# Editing a minibinder against a Stenotrophomonas DUF4189 protein

The target is a DUF4189 domain-containing protein from Stenotrophomonas.

Target sequence, possibly a single domain: MYPIGGQGVQGCAPIPGASSGGSATIPTPPPRPLGEWVKTWGALAGSSSGSEGGASVGEPSERAAKGTAISNCEKNGGRCRIEFTYQNQCVAAVTSELASTGTQYASSGTVESAGEQAMRDCQAAGGAHCRIIYSECSAPVFRKY

Starting minibinder, 63 residues: MSKEEFLQMLAAFQQLMKNNPDMKGYSKTSGSGDEDRRNENSLENMLAWMKMMKEAWEEEQQQ

Co-folded model of the target and the binder:
């Protein structure tokens, strides 16, 4: 990005690297980036009993993701804690009918891979009838300037 | 978004992924403080996300 003078009109100042093959009176500015990719965060919260849950996705920071997930988890009156955070990835949460198994979280580049990993973890922990209860992706977002 | 703008966005995404070649997968059991870390195939992940973005853009163009 190459700002000139802070004005909305670009008429008078030369831009380094401009081609000399164009008009001599109006320099052709170099192409500027269309925008930028911005990283995003997601988080998962749960109560100690496992009966309440909350999630966030697409947040601009880990702190924002955690806060939103906790707020969502506590909307029904529980106390919740952050169980998992992830960035620019996908997540899956798997649980079973056996409460002692807990919830297995996994992040990966795809929901399929995250789900397969969390399912394997649940089965390895002795879970009964393991099932995915949440999956989502917190992908980077493109911001046009 | 125009097709030209979409292609520029994809090229920028490729540069983002090239600059971050190792993304790790994480695993955890609820209530545990320990996390297991796994290596990930960054090229495979990049291609999957680019495919999803292309499909979403094409869907948008049909409205």
């Amino acid at each position: 990005m190459y700002p000139i003078g802070g004005q909305g009109v670009q008429g008078c100042a030369p831009i380094p690297g401009a081609s000399s093959g164009g008009s001599a009176t109006i320099p052709t500015p170099p192409p500027r980036p269309l925008g930028e990719w911005v990283k995003t965060w997601g988080a998962l919260a749960g109560s100690s009993s496992g009966s309440e849950g909350g999630a966030s996705v697409g947040e601009p920071s880990e702190r924002a993701a955690k806060g939103t997930a906790i707020s969502n988890c506590e909307k029904n009156g529980g106390r919740c804690r952050i169980e998992f955070t992830y960035q620019n990835q996908c997540v899956a949460a798997v649980t079973s009918e056996l409460a002692s198994t807990g919830t297995q979280y996994a992040s990966s580049g795809t929901v399929e891979s995250a789900g397969e990993q969390a399912m394997r973890d649940c089965q390895a922990a002795g879970g009964a009838h393991c099932r995915i209860i949440y999956s989502e992706c917190s992908a980077p977002v493109f911001r046009k300037y | 978004m125009s097709k030209e703008e979409f292609l520029q966005m994809l090229a920028a995404f490729q540069q983002l992924m090239k600059n971050n070649p190792d993304m790790k997968g994480y695993s955890k059991t609820s209530g545990s403080g320990d996390e297991d870390r796994r290596n990930e195939n960054s090229l495979e992940n990049m291609l999957a996300w680019m495919k999803m973005m292309k499909e979403a853009w094409e869907e948008e163009q049909q409205q």

The site includes a nonpolar patch around target W37, P140 and F142, which faces the binder's two helices, and a stretch from target T103 to S107, which pairs with the binder's first strand and the loop after it. Target E83 and F84 lie alongside.

All structures and outcomes here are computed predictions, plausible but never measured. Each variant is compared with the parent sequence, the best design so far, and all edits are to the binder.

## E5D

Is E5D likely to make the binder stickier toward the target?

Prediction: No, likely less sticky. In the binder's first helix, E5 rests against target L34 and forms a salt bridge with target K144. Aspartate keeps the charge but is one carbon shorter, so it may not reach. That is an inference, since the variant has no reliable modelled pose.

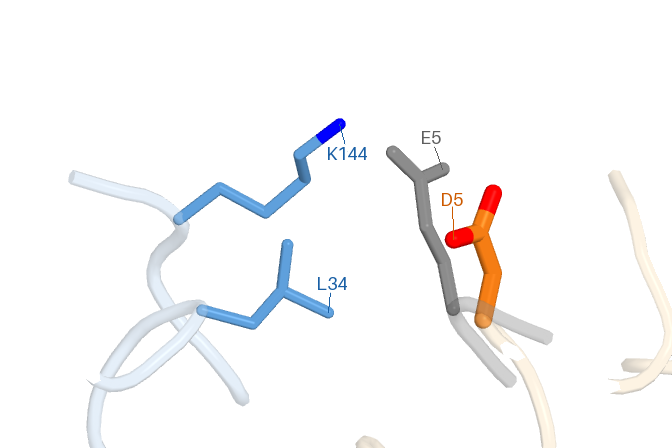
E5D overlaid on the parent's pose, with the old side chain gray, the new one orange, and target L34 and K144 blue. In every panel, a dashed line is a polar contact in that particular model; only those that persist from model to model count as bonds in the text.

## A12Q

Would the A12Q variant bind the target better or worse than the parent sequence?

Prediction: Worse than the parent. Binder A12, in the first helix, only grazes target W37 and F142. With glutamine, the binder cannot be placed with confidence. A longer, polar side chain may fit poorly beside these aromatic rings.

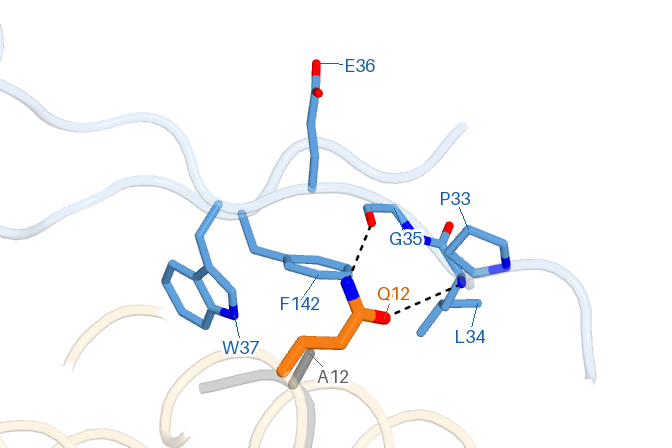
A12Q beside target L34, W37 and F142.

## M52K

True or false: compared with the parent sequence, M52K changes binding very little.

Prediction: False; modelled binding improves. Neither methionine nor lysine at this position in the second helix keeps contact with the target, so contacts do not explain the gain. Lysine may simply suit a position open to water. M52K is carried forward.

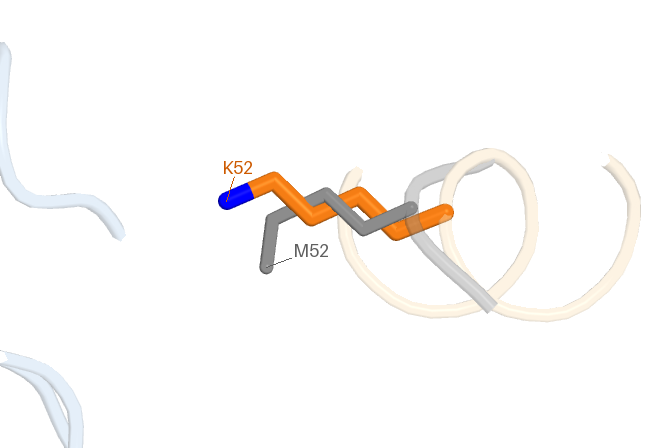
M52K, with no target residue near enough to draw.

## Y26N/K28Y

Is Y26N/K28Y likely to make the binder stickier?

Prediction: No, it is expected to be less sticky. Both positions lie in the binder's first strand and lean on target F84. Binder Y26 pairs its backbone with target S107, while binder K28 pairs with target Y105 and forms a salt bridge with target E83. The variant has no dependable pose, and this comparison cannot separate the edits.

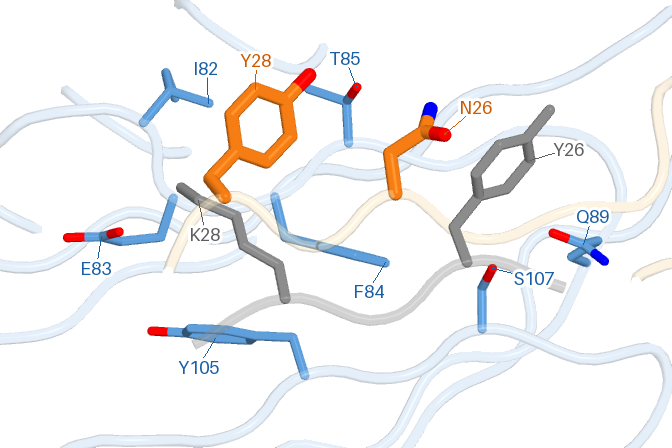
Y26N/K28Y overlaid on the parent's pose, near target E83, F84, Y105 and S107.

## K28Y

Would K28Y alone bind better or worse than the parent sequence?

Prediction: Much worse, with no trustworthy placement on the target. Tyrosine lacks the positive charge that lysine offers target E83, and its rigid ring probably cannot reproduce lysine's hydrogen bond to that residue's backbone.

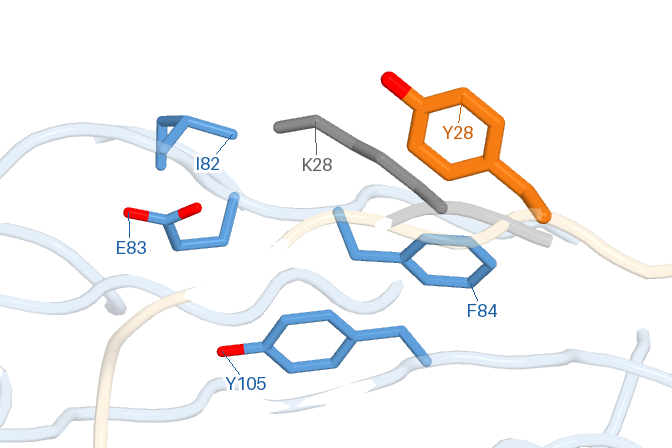
K28Y beside target I82, E83, F84 and Y105.

## A12Q/R38P

True or false: A12Q/R38P makes little difference to binding.

Prediction: False; computed binding deteriorates, and the pose is uncertain. In the parent, binder A12 brushes target W37, while binder R38, in the second strand, hydrogen-bonds to the backbone of target S107 and lies against target Q117. Proline cannot donate that bond and often disrupts strands. However, A12Q was unfavorable alone, so proline's share is unknown.

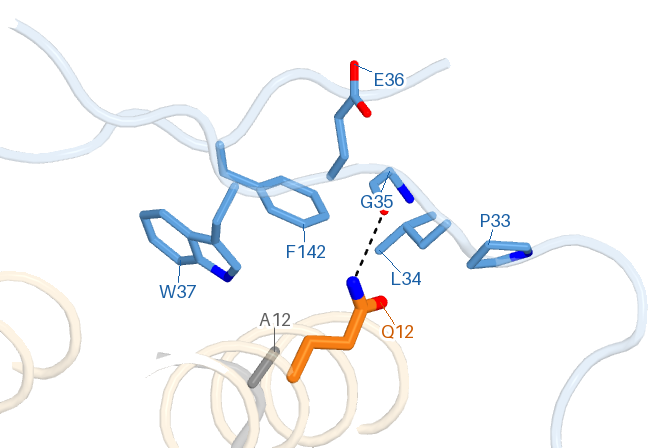
The A12Q edit of this pair, near target L34, W37 and F142.

## M1D/L16I

Is M1D/L16I likely to make the binder stickier?

Prediction: No, likely less sticky. Binder M1 skims target K144, whereas aspartate there makes no lasting contact. In the first helix, binder L16 touches both target W37 and P140, but isoleucine keeps only W37, perhaps because it branches closer to the backbone. Contacts also shift elsewhere, and neither edit is tested alone.

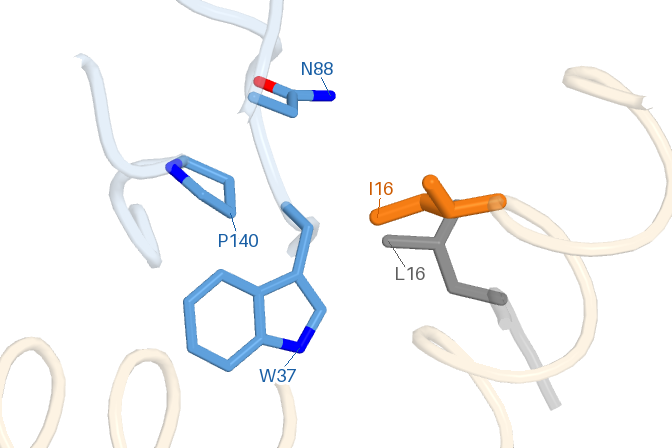
The L16I edit beside target W37, N88 and P140.

## L16F

Would the L16F variant bind better or worse than the parent sequence?

Prediction: Better than the parent. Phenylalanine keeps leucine's contacts with target W37 and P140 and extends to target V38 and K39. Binder F13 also gains contact with target P140, although binder W49 loses a hydrogen bond to the backbone of target G109. The broad ring probably covers this patch more fully than leucine or isoleucine. L16F joins M52K in the parent sequence.

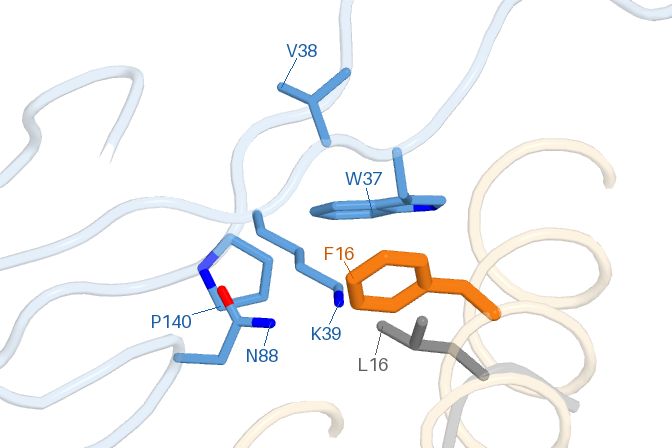
L16F among target W37, V38, K39 and P140.

## Y26N/M53Y

True or false: compared with the parent sequence, Y26N/M53Y changes binding very little.

Prediction: False; modelled binding improves greatly. Binder N26 retains tyrosine's contact with target F84 and its backbone bonds to target S107, so the ring seems dispensable. In the second helix, binder Y53 lies against target W37 as methionine did, and its hydroxyl adds a hydrogen bond to the backbone of target P140. Binder M23 loses contact with target Q89.

The new bond is a plausible source of the gain, but neither edit is isolated. Both are carried forward.

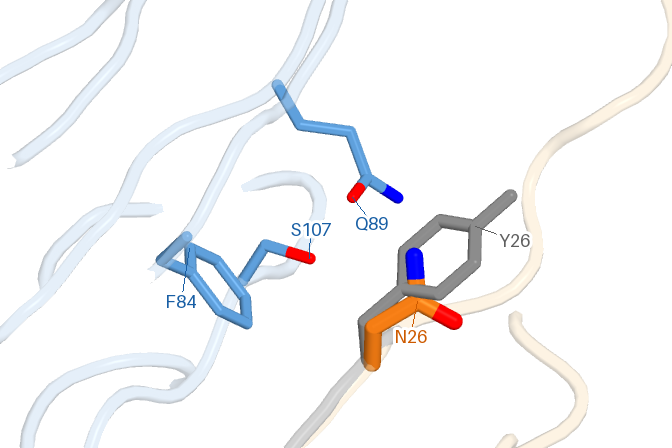
The Y26N edit beside target F84, Q89 and S107.

## W49Q

Is W49Q likely to make the binder stickier?

Prediction: No, likely far less sticky. From the second helix, binder W49 spreads across target Q89, C90, C137, A139 and P140. Glutamine is smaller and more polar, and presumably cannot fill the space left by the indole ring. No convincing pose emerges.

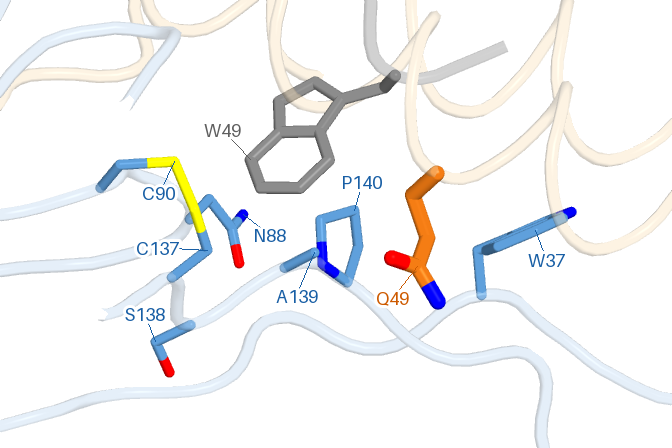
W49Q among target C90, C137, A139 and P140.

## E40Q

Would the E40Q variant bind better or worse than the parent sequence?

Prediction: Worse than the parent. Binder E40, in a loop, touches target S108 and hydrogen-bonds to it and to the backbone of target G109. Glutamine preserves all of this. Elsewhere, binder W49 loses target C137 and binder M23 gains a backbone bond to target Q89. The contacts give no clear explanation, though a charged carboxylate may accept stronger hydrogen bonds than an amide.

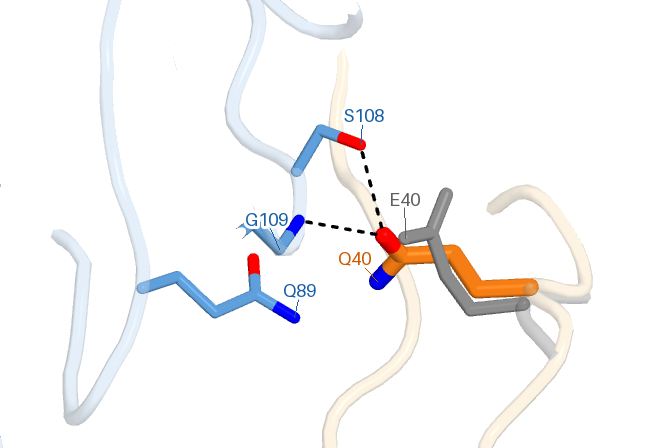
E40Q beside target Q89, S108 and G109.

## K28Y in the current parent sequence

True or false: with L16F and Y26N/M53Y present, K28Y changes binding very little.

Prediction: False; computed binding deteriorates sharply. Tyrosine still touches target E83 and F84, but loses the salt bridge and hydrogen bond to E83 and the backbone pairing with target Y105. Binder K24, S30 and G31 also lose hydrogen bonds, suggesting that lysine helps hold this whole segment in place.

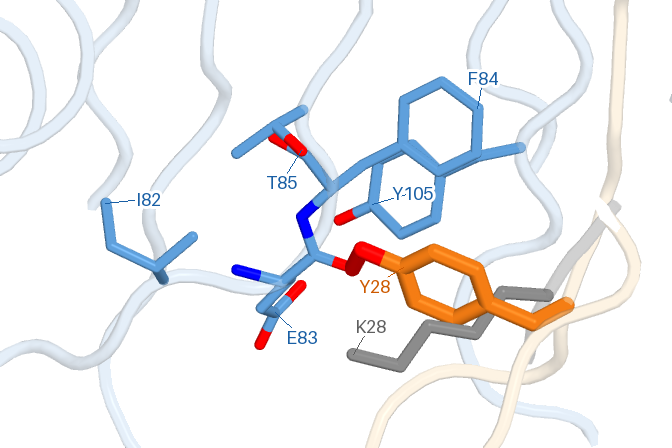
K28Y near target E83, F84, T85 and Y105.

## K28Y/E40Q

Is K28Y/E40Q likely to make the binder stickier?

Prediction: No, likely far less sticky. Binder Y28 lacks lysine's salt bridge, hydrogen-bonds to target E62 and K66, and pairs its backbone with target E83 instead of Y105. Binder N26 switches from target S107 to T85, and binder Q40 lets go of target S108 and G109. The strand appears to have changed partners, and its new bonds apparently do not repay the losses.

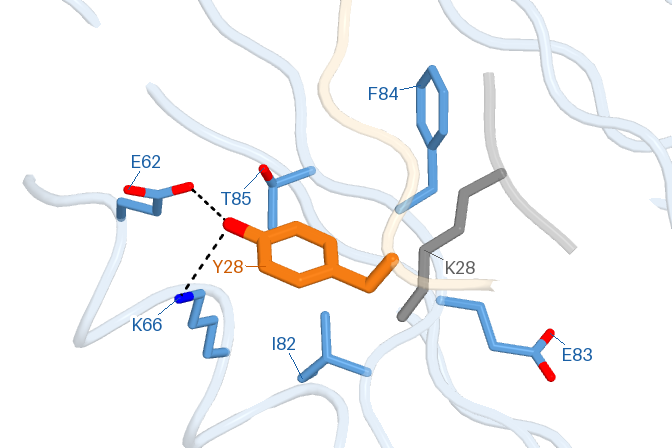
K28Y with the parent overlaid on the variant's pose, near target E62, K66, E83 and T85.

## D22N/W49Q

Would the D22N/W49Q variant bind better or worse than the parent sequence?

Prediction: Much worse, with no reliable pose. Binder D22 sits in a loop without lasting target contact, whereas binder W49 covers the surface around target C90 and P140. W49Q alone is strongly unfavorable, so losing the ring probably suffices to explain this result. D22N does not rescue it.

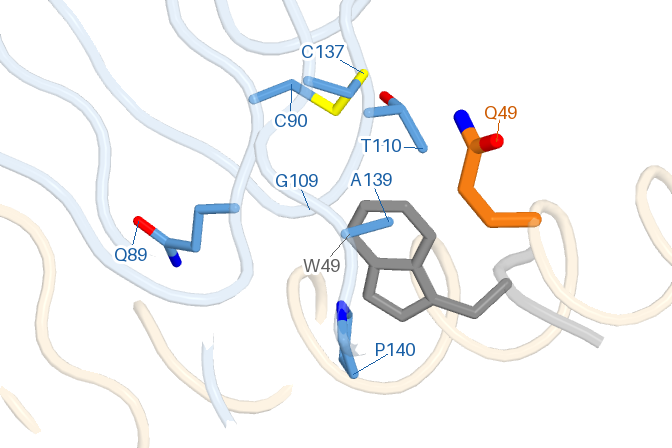
The W49Q edit overlaid on the parent's pose, near target Q89, C90, C137, A139 and P140.

## N45D

True or false: N45D leaves binding nearly unchanged.

Prediction: False; modelled binding deteriorates greatly. Binder N45, in the second helix, sits against target G109, and so does aspartate. However, binder E40 loses its bond to that glycine's backbone, and the bond to target Q89 passes from binder K24 to M23. The added negative charge may repel binder E40, or be costly to shield from water.

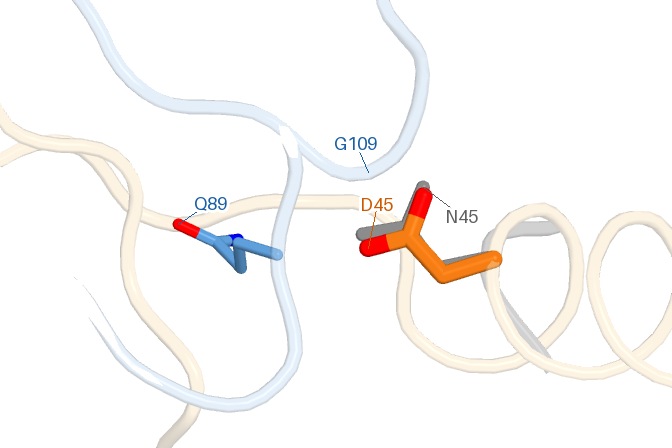
N45D beside target Q89 and G109.

## N20K

Is N20K likely to make the binder stickier?

Prediction: No, likely far less sticky. Binder N20, in the loop after the first helix, touches and hydrogen-bonds to target K39. Lysine loses both contacts, plausibly because like charges repel. The binder shifts: its D22 forms a salt bridge with target K39, and its N26 pairs with target T85 instead of S107.

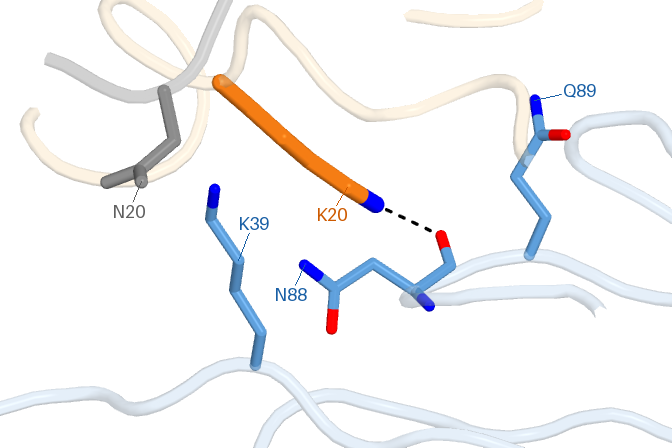
N20K near target K39, N88 and Q89.

## L16F/Y26N/M52K/M53Y

The best design carries these four edits. It is predicted to bind far better than the start, with a confidently modelled interface.

Final sequence: MSKEEFLQMLAAFQQFMKNNPDMKGNSKTSGSGDEDRRNENSLENMLAWMKKYKEAWEEEQQQ

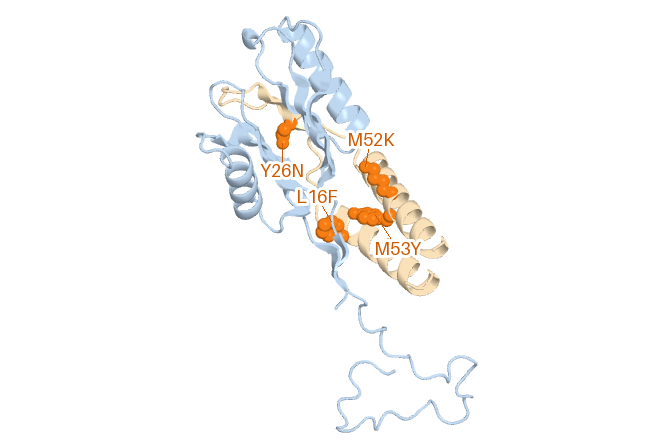
The final complex, with the target pale blue, the binder pale orange, and the L16F/Y26N/M52K/M53Y side chains as orange spheres.

The predictions favor broad aromatic side chains on the binder's helices: F16 and Y53 against target W37 and P140, and W49 over the adjoining surface. Support for Y53 comes only together with N26. They also favor a first strand paired with target Y105 and S107, with lysine at binder position 28 to meet target E83.

Around this core, the preferred binder residues are glutamate at 5 and 40, neutral asparagine at 20 and 45, small alanine at 12 and, outside the interface, lysine at 52. The predictions argue against shrinking binder W49, replacing binder K28 with tyrosine, facing target K39 with a positive charge, or adding a second negative charge beside target G109.